The target is a STAS domain-containing protein from Alkalimarinus.

Target sequence: MLQFSKSDINNTPEATALAADVTVQNADTLLLTGDVTAQNVVALRAKGEAMIQSLHSKSVINLSGLCSANTITLSLLLSWLRFAKRSNVSLTISQPPNTLFDMARVSGLELVLPFESVGR

Starting nanobody, numbered sequentially along the chain: QVQLQESGGGSVQAGGSLTLSCAASGYTDGDSFIGWFRQAPGKENEGVAAIWSDDGETTYADSVKGRFTISRDNAKDTVYLRMNSLKPEDTAIYYCASIVLPNEVVQLNFYWGQGTQVTVSS

Predicted complex (target, then binder):
């Protein structure tokens, strides 16, 4: 059963769909979940950057819980990859939603977004 | 406002070499990369090689690794694609593109050139 706080935004159930987050697993994985939007992307970027500084030198962004497929999400991923490079952390991307992967490909970003080669 | 102009395309025999140039003007602030893309008849657009403007890091498609080299001159006005050991499957229109990520806004701006034809005869 989903639990909503009294501060649920404007009495709408959208809070669960907008609850994007980034977390660290085993010091080698950034797990990005939920729906990345213009309203949350700046906070997500900052949170992920702080985590990247403590990751293993070879780490992964796991997208298995990601719900969004938009250019803001692609921009977030690129921003983290460039920050990681400056922090001497090599990131790859695992389990992208098919729609996000297809968007990256047609936008020409497949070349610079290091998706893992395992099937989908 | 970014303008890109490709040059250096042409016809060569298999095993030959060509160097493409991409002249860029009107560039602004922010992180960016310049890349080469190609489209063969009846096929989807494919990224070939890219170079980041901040640190010069390069990336290549698996199909061209070891054969193609992307580089940038000291002034950062021109990006080159040196193509060696060309194969018939490299035949395509080659496009230069610039992708810009502005510092203050997390959005992408895409700029494309008009393309230059490369034809490799077997």
């Amino acid at each position: 059963m989903l639990q909503f706080s009294k501060s649920d935004i404007n009495n709408t159930p959208e809070a669960t769909a907008l609850a994007a987050d980034v977390t660290v697993q085993n010091a080698d994985t950034l797990l990005l979940t939920g729906d990345v939007t213009a309203q949350n992307v700046v906070a997500l970027r900052a949170k992920g950057e702080a985590m990247i500084q403590s990751l293993h030198s070879k780490s992964v962004i796991n997208l298995s819980g990601l719900c969004s497929a938009n250019t803001i999400t692609l921009s977030l991923l690129l921003s983290w990859l460039r920050f990681a490079k400056r922090s001497n952390v090599s990131l790859t991307i695992s389990q992208p939603p098919n729609t996000l992967f297809d968007m990256a490909r047609v936008s020409g970003l497949e070349l610079v977004l290091p998706f893992e080669s395992v099937g989908r | 406002q970014v303008q890109l102009q490709e040059s250096g395309g042409g016809s060569v025999q298999a095993g030959g070499s060509l160097t493409l140039s991409c002249a860029a003007s009107g560039y602004t602030d922010g992180d960016s990369f310049i890349g080469w893309f190609r489209q063969a008849p009846g096929k989807e657009n494919e990224g070939v090689a890219a170079i980041w403007s901040d640190d010069g890091e390069t990336t290549y498609a698996d199909s061209v690794k070891g054969r193609f080299t992307i580089s940038r001159d000291n002034a950062k006005d021109t990006v080159y694609l040196r193509m060696n050991s060309l194969k018939p499957e490299d035949t395509a229109i080659y496009y230069c593109a610039s992708i810009v990520l502005p510092n203050e806004v997390v959005q992408l701006n895409f700029y494309w050139g008009q393309g230059t034809q490369v034809t490799v005869s077997s």

All structures and binding outcomes here are computational predictions, not measurements.

What does W52Y do in the binder's CDR2? Predicted affinity is lower. Tryptophan rests against the target's L78, R82 and V112, whereas tyrosine keeps only R82. The larger ring probably spans this patch better, and W52 stays.

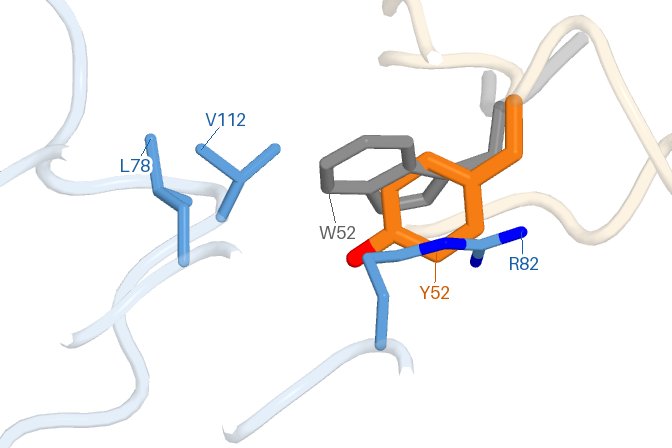
W52Y beside target L78, R82 and V112, with the old side chain gray, the new orange and target residues blue. Only one of the repeated predictions is pictured each time, with dashes for its possible hydrogen bonds; a bond that most other predictions lack is treated as absent in the text.

How does P102I fare in CDR3? Predicted affinity is higher, making this the best design so far. Neither residue steadily contacts the target, but binder V106 now meets target V41, V42 and R45. Removing proline may let the loop settle differently.

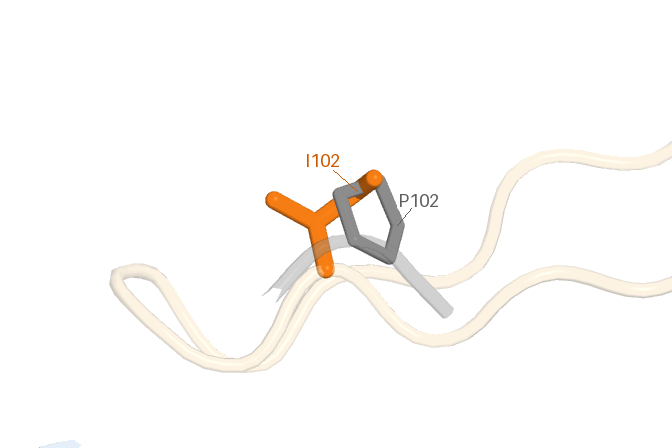
P102I, with no target residue close enough to draw.

What about N103K next door? Predicted affinity is about the same, and the change is set aside. The backbone hydrogen bond to target R45 persists. Lysine adds a salt bridge to target E49 but approaches the positive R86, effects that may cancel.

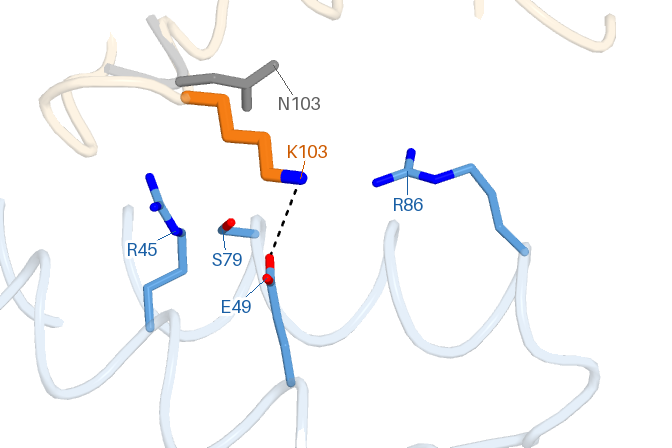
N103K with target R45, E49, S79 and R86.

What follows from F110L, later in CDR3? The result is much lower predicted affinity, so F110 stays. Its ring lies against target S107 and L109, while leucine only grazes S107. Binder L101 and V106 also lose contacts, suggesting a wider disturbance of the loop.

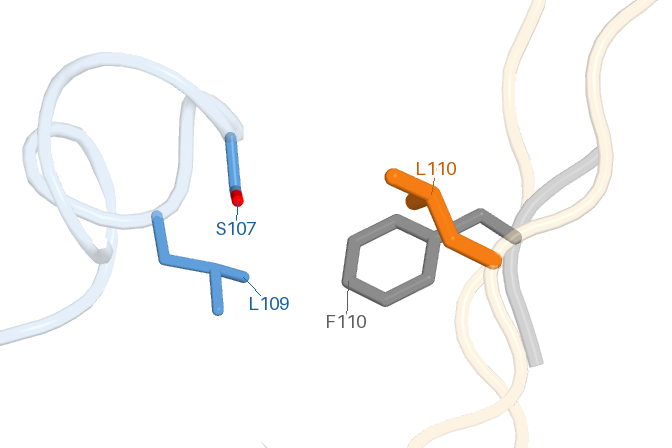
F110L with target S107 and L109.

What if the trial is N103K/V105N? The pair gives higher predicted affinity and is carried forward. Local contacts hardly change, but binder V106 gains a backbone hydrogen bond to target S75, and binder D31 and D54 reach target R82 and R86, respectively. Since N103K alone was neutral, V105N seems to matter, by itself or with the lysine.

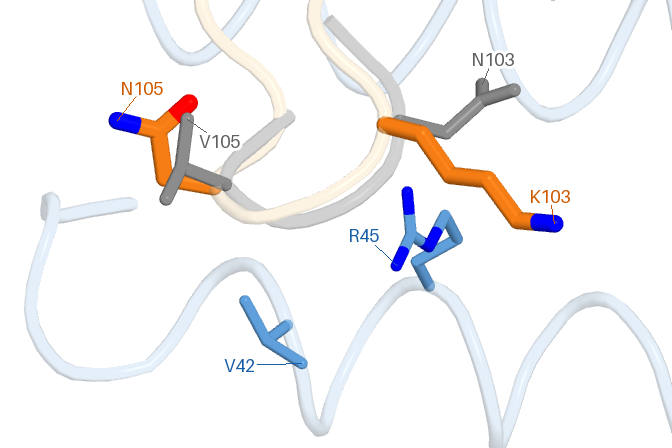
N103K/V105N with target V42 and R45.

Does V106L make a difference? Predicted affinity holds roughly level, and valine stays. Leucine trades target V42 and the side-chain contact with S75 for L76, keeping V41, R45 and the backbone bond to S75. Either aliphatic residue appears to fit.

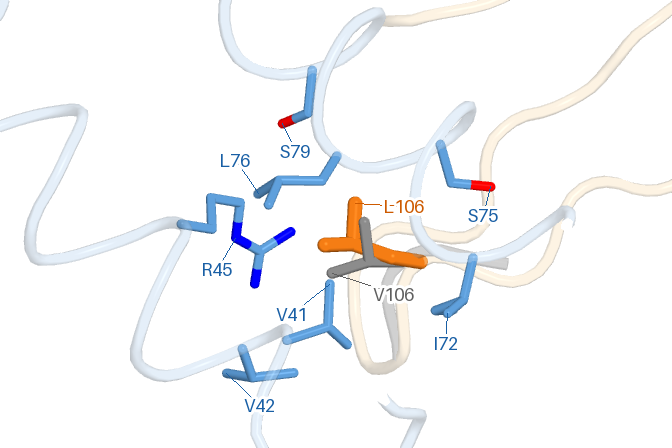
V106L with target V41, V42, R45, S75 and L76.

How does E104D/L108F compare? It has lower predicted affinity and is dropped. Binder position 104 remains peripheral. At 108, phenylalanine gains target T71, L74 and L109 but loses L78 and a backbone bond to S75. The ring may reposition the loop, though neither change is tested alone.

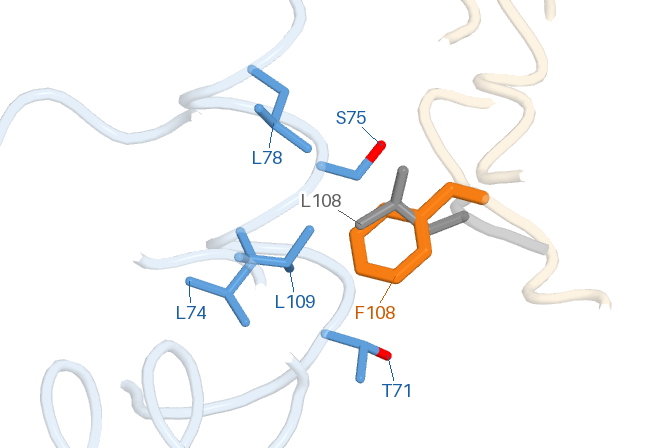
L108F with target T71, L74, S75, L78 and L109.

What happens with T59G in CDR2? Predicted affinity barely moves, and threonine is retained. It only brushes target L111 and V112, and glycine still skims L111, so there was probably little to lose.

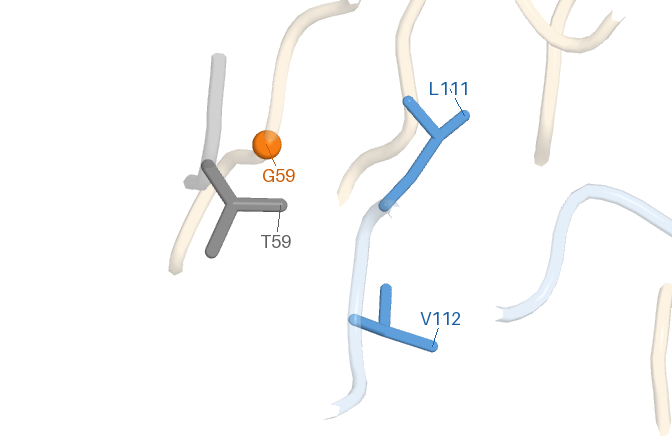
T59G with target L111 and V112.

And a glycine in CDR3, N105G? Predicted affinity is lower, so N105 stays. Its light contacts give way to backbone hydrogen bonds with target S75 and S79, but binder K103 and V106 lose target R45, and binder D54 loses target R86. These losses, or added flexibility, may outweigh the new bonds.

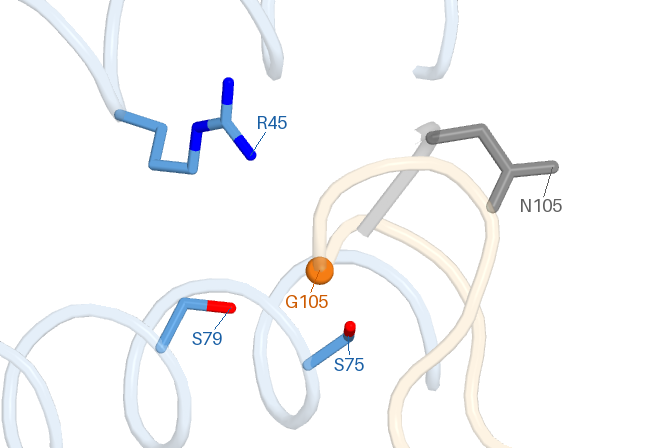
N105G with target R45, S75 and S79, the old binder laid onto the new pose.

Where does Q107G lead? Predicted affinity is essentially unchanged, and glutamine remains. It touches target I72 and S75 only lightly. Glycine forms a backbone bond to S75, with no evident net benefit.

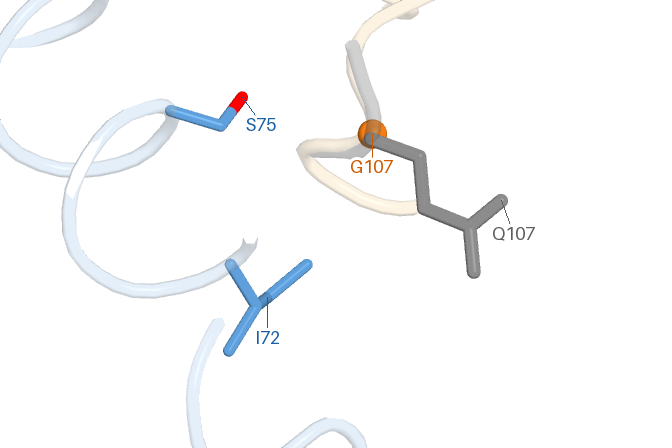
Q107G with target I72 and S75.

What comes of E57R/L101E/K103S/V106Q? Predicted affinity is far lower, and none is kept. Binder E57 had salt bridges to target R82 and K85, whereas arginine puts a like charge beside K85. In CDR3, S103 keeps its backbone bond, while E101 and Q106 exchange much of the nonpolar contact for hydrogen bonds to target S75 and S79. Repulsion and the cost of burying polar groups could both contribute.

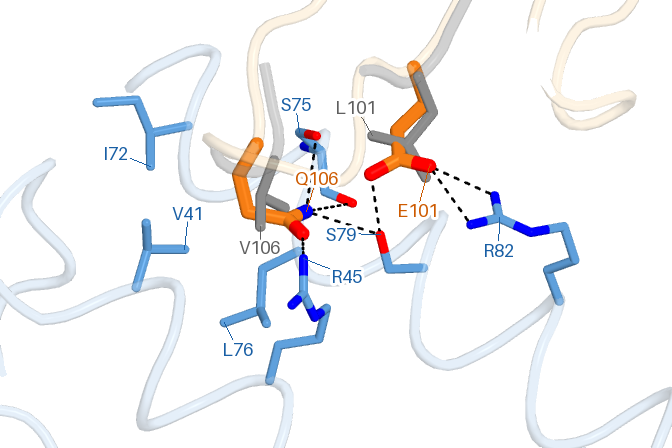
L101E/V106Q with target V41, R45, S75, S79 and R82.

How about T59V/N105D? This pair yields lower predicted affinity and is discarded. Valine settles against target L111 as binder A50 loses it, and aspartate stays loosely beside target V41 and V42. These small shifts do not clearly explain the result.

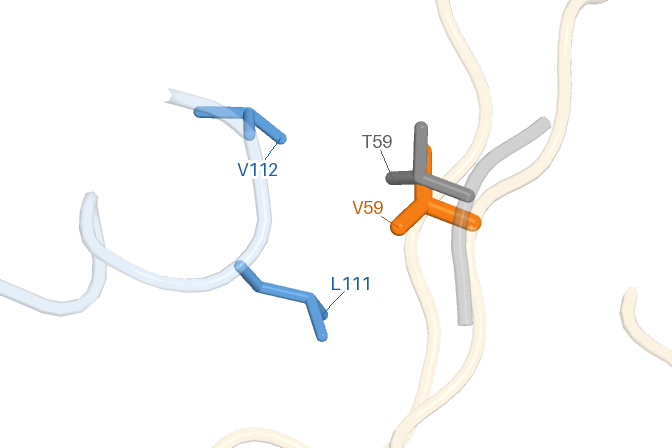
T59V with target L111 and V112.

What is the effect of A50F/D55Y/Q107S/L108S? Predicted affinity is much lower, so the best design so far stands. Binder F50 adds target V112, but Y55 forfeits salt bridges to target R82 and K85, and neither serine holds a steady contact. The pose also shifts, and no single change can be blamed.

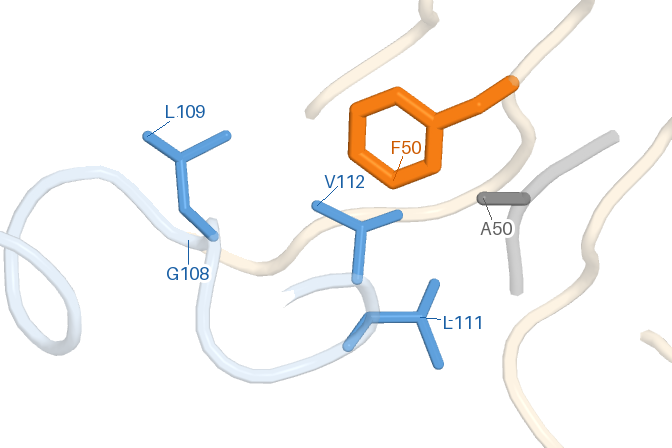
A50F with target G108, L109, L111 and V112.

What does E104Y/F110A bring? Predicted affinity stays about level, and the pair is not adopted. Tyrosine only grazes target V42, while alanine gives up the ring's contact with target L109. Despite the earlier F110L result, a ring at 110 appears dispensable in this setting.

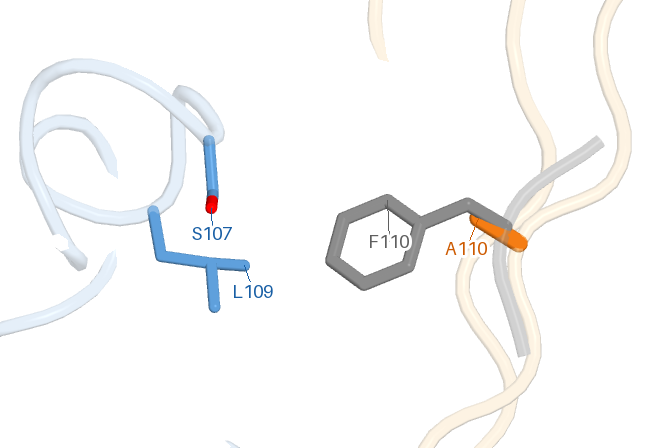
F110A with target S107 and L109.

How does the binder respond to D31S/D55K/E57Y/V106S? Its predicted affinity is far lower, and the set is rejected. The old residues supplied salt bridges to target R82, K85 and R86, plus contact around V41. The variant cannot be placed reliably, so its contacts are unknown, though lost charge pairing is a plausible cause.

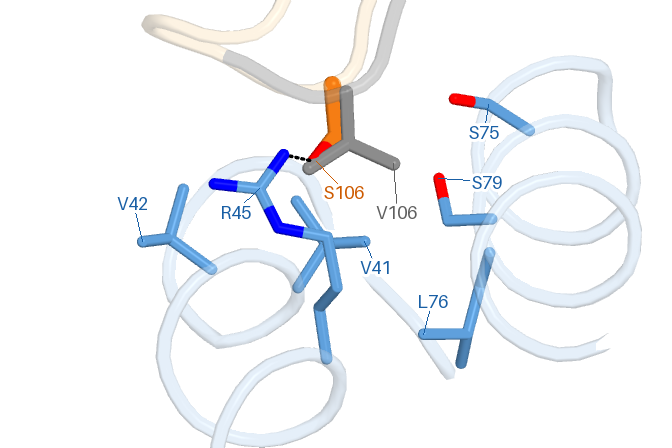
V106S with target V41, V42, R45 and S75.

What about F33G/K103F, spanning CDR1 and CDR3? Much lower predicted affinity rules it out. Binder F103 keeps the backbone bond to target R45 and leans against that residue, but G33 abandons target L109 and V112. Uncovering this hydrophobic patch is the likelier cause, although the trial does not isolate it.

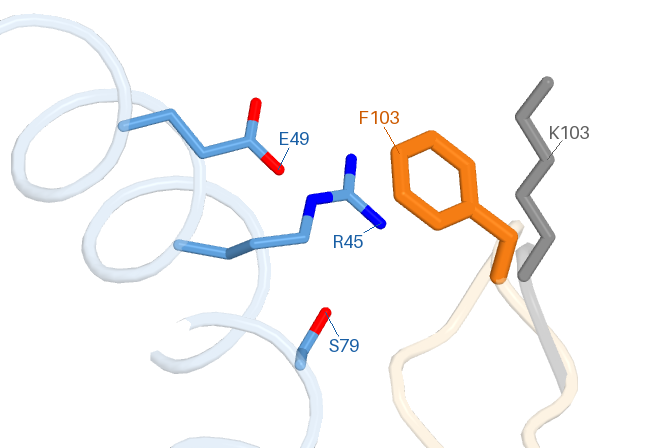
K103F with target R45, E49 and S79.

How does T28V/L101I/V106L/F110Y turn out? Predicted affinity is higher, and all four are carried forward. Binder V28 has no steady contact, I101 narrows its contacts to target L78, and L106 sits against target V41, R45 and S75. The hydroxyl-bearing Y110 hydrogen-bonds to the backbone of target S107. That bond may help, but the credit belongs to the group.

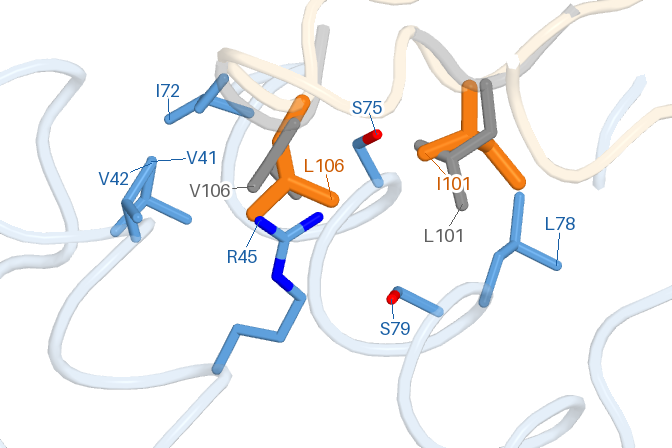
L101I/V106L with target V41, R45, S75 and L78.

What happens with W52S/K103V? Predicted affinity is far lower, and both are dropped. Valine preserves the backbone bond to target R45. Serine hydrogen-bonds to target R82 but leaves L78 and V112, and binder D55 and E57 lose their salt bridges to R82. As with W52Y, tryptophan's broad surface seems hard to replace.

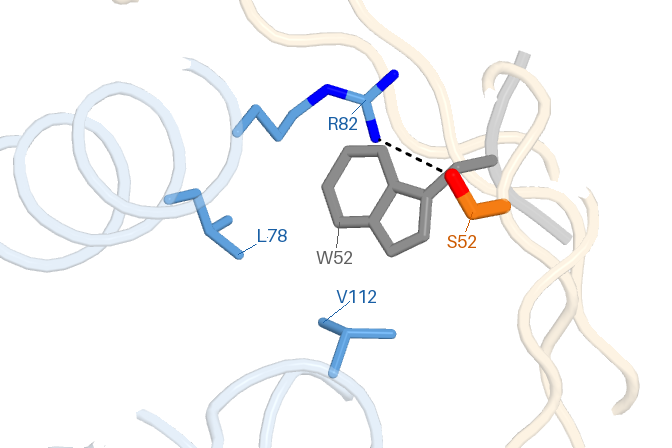
W52S with target L78, R82 and V112.

The best design overall carries T28V/L101I/P102I/N103K/V105N/V106L/F110Y. Its predicted affinity is far higher than the starting design's, and its interface is modelled with confidence.

Final sequence: QVQLQESGGGSVQAGGSLTLSCAASGYVDGDSFIGWFRQAPGKENEGVAAIWSDDGETTYADSVKGRFTISRDNAKDTVYLRMNSLKPEDTAIYYCASIVIIKENLQLNYYWGQGTQVTVSS

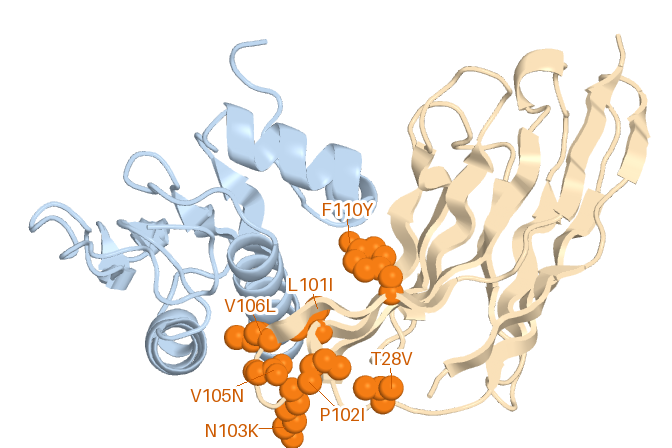
The final complex, with the target pale blue, the binder pale orange and side chains that differ from the start as orange spheres.

For this target, the predictions favor acidic binder residues at 31, 54, 55 and 57, facing target R82, K85 and R86. Beside them they favor large aromatics, F33 and W52, covering target L78, L109 and V112. Framework F37 and E44 meet target G108 and R105, though neither was varied.

In CDR3, they favor aliphatic side chains at 101, 106 and 108, against the target helices bearing V41, S75 and L78. Isoleucine at 102 and asparagine at 105 probably help through loop shape, while 103 holds target R45 through its backbone. Tyrosine fits at 110, where leucine fared poorly.

The predictions argue against shrinking W52, putting glycine at 105, or combining changes that remove F33, strip the acidic cluster or make the aliphatic contacts polar. Extra hydrogen bonds alone do not reliably bring higher predicted affinity.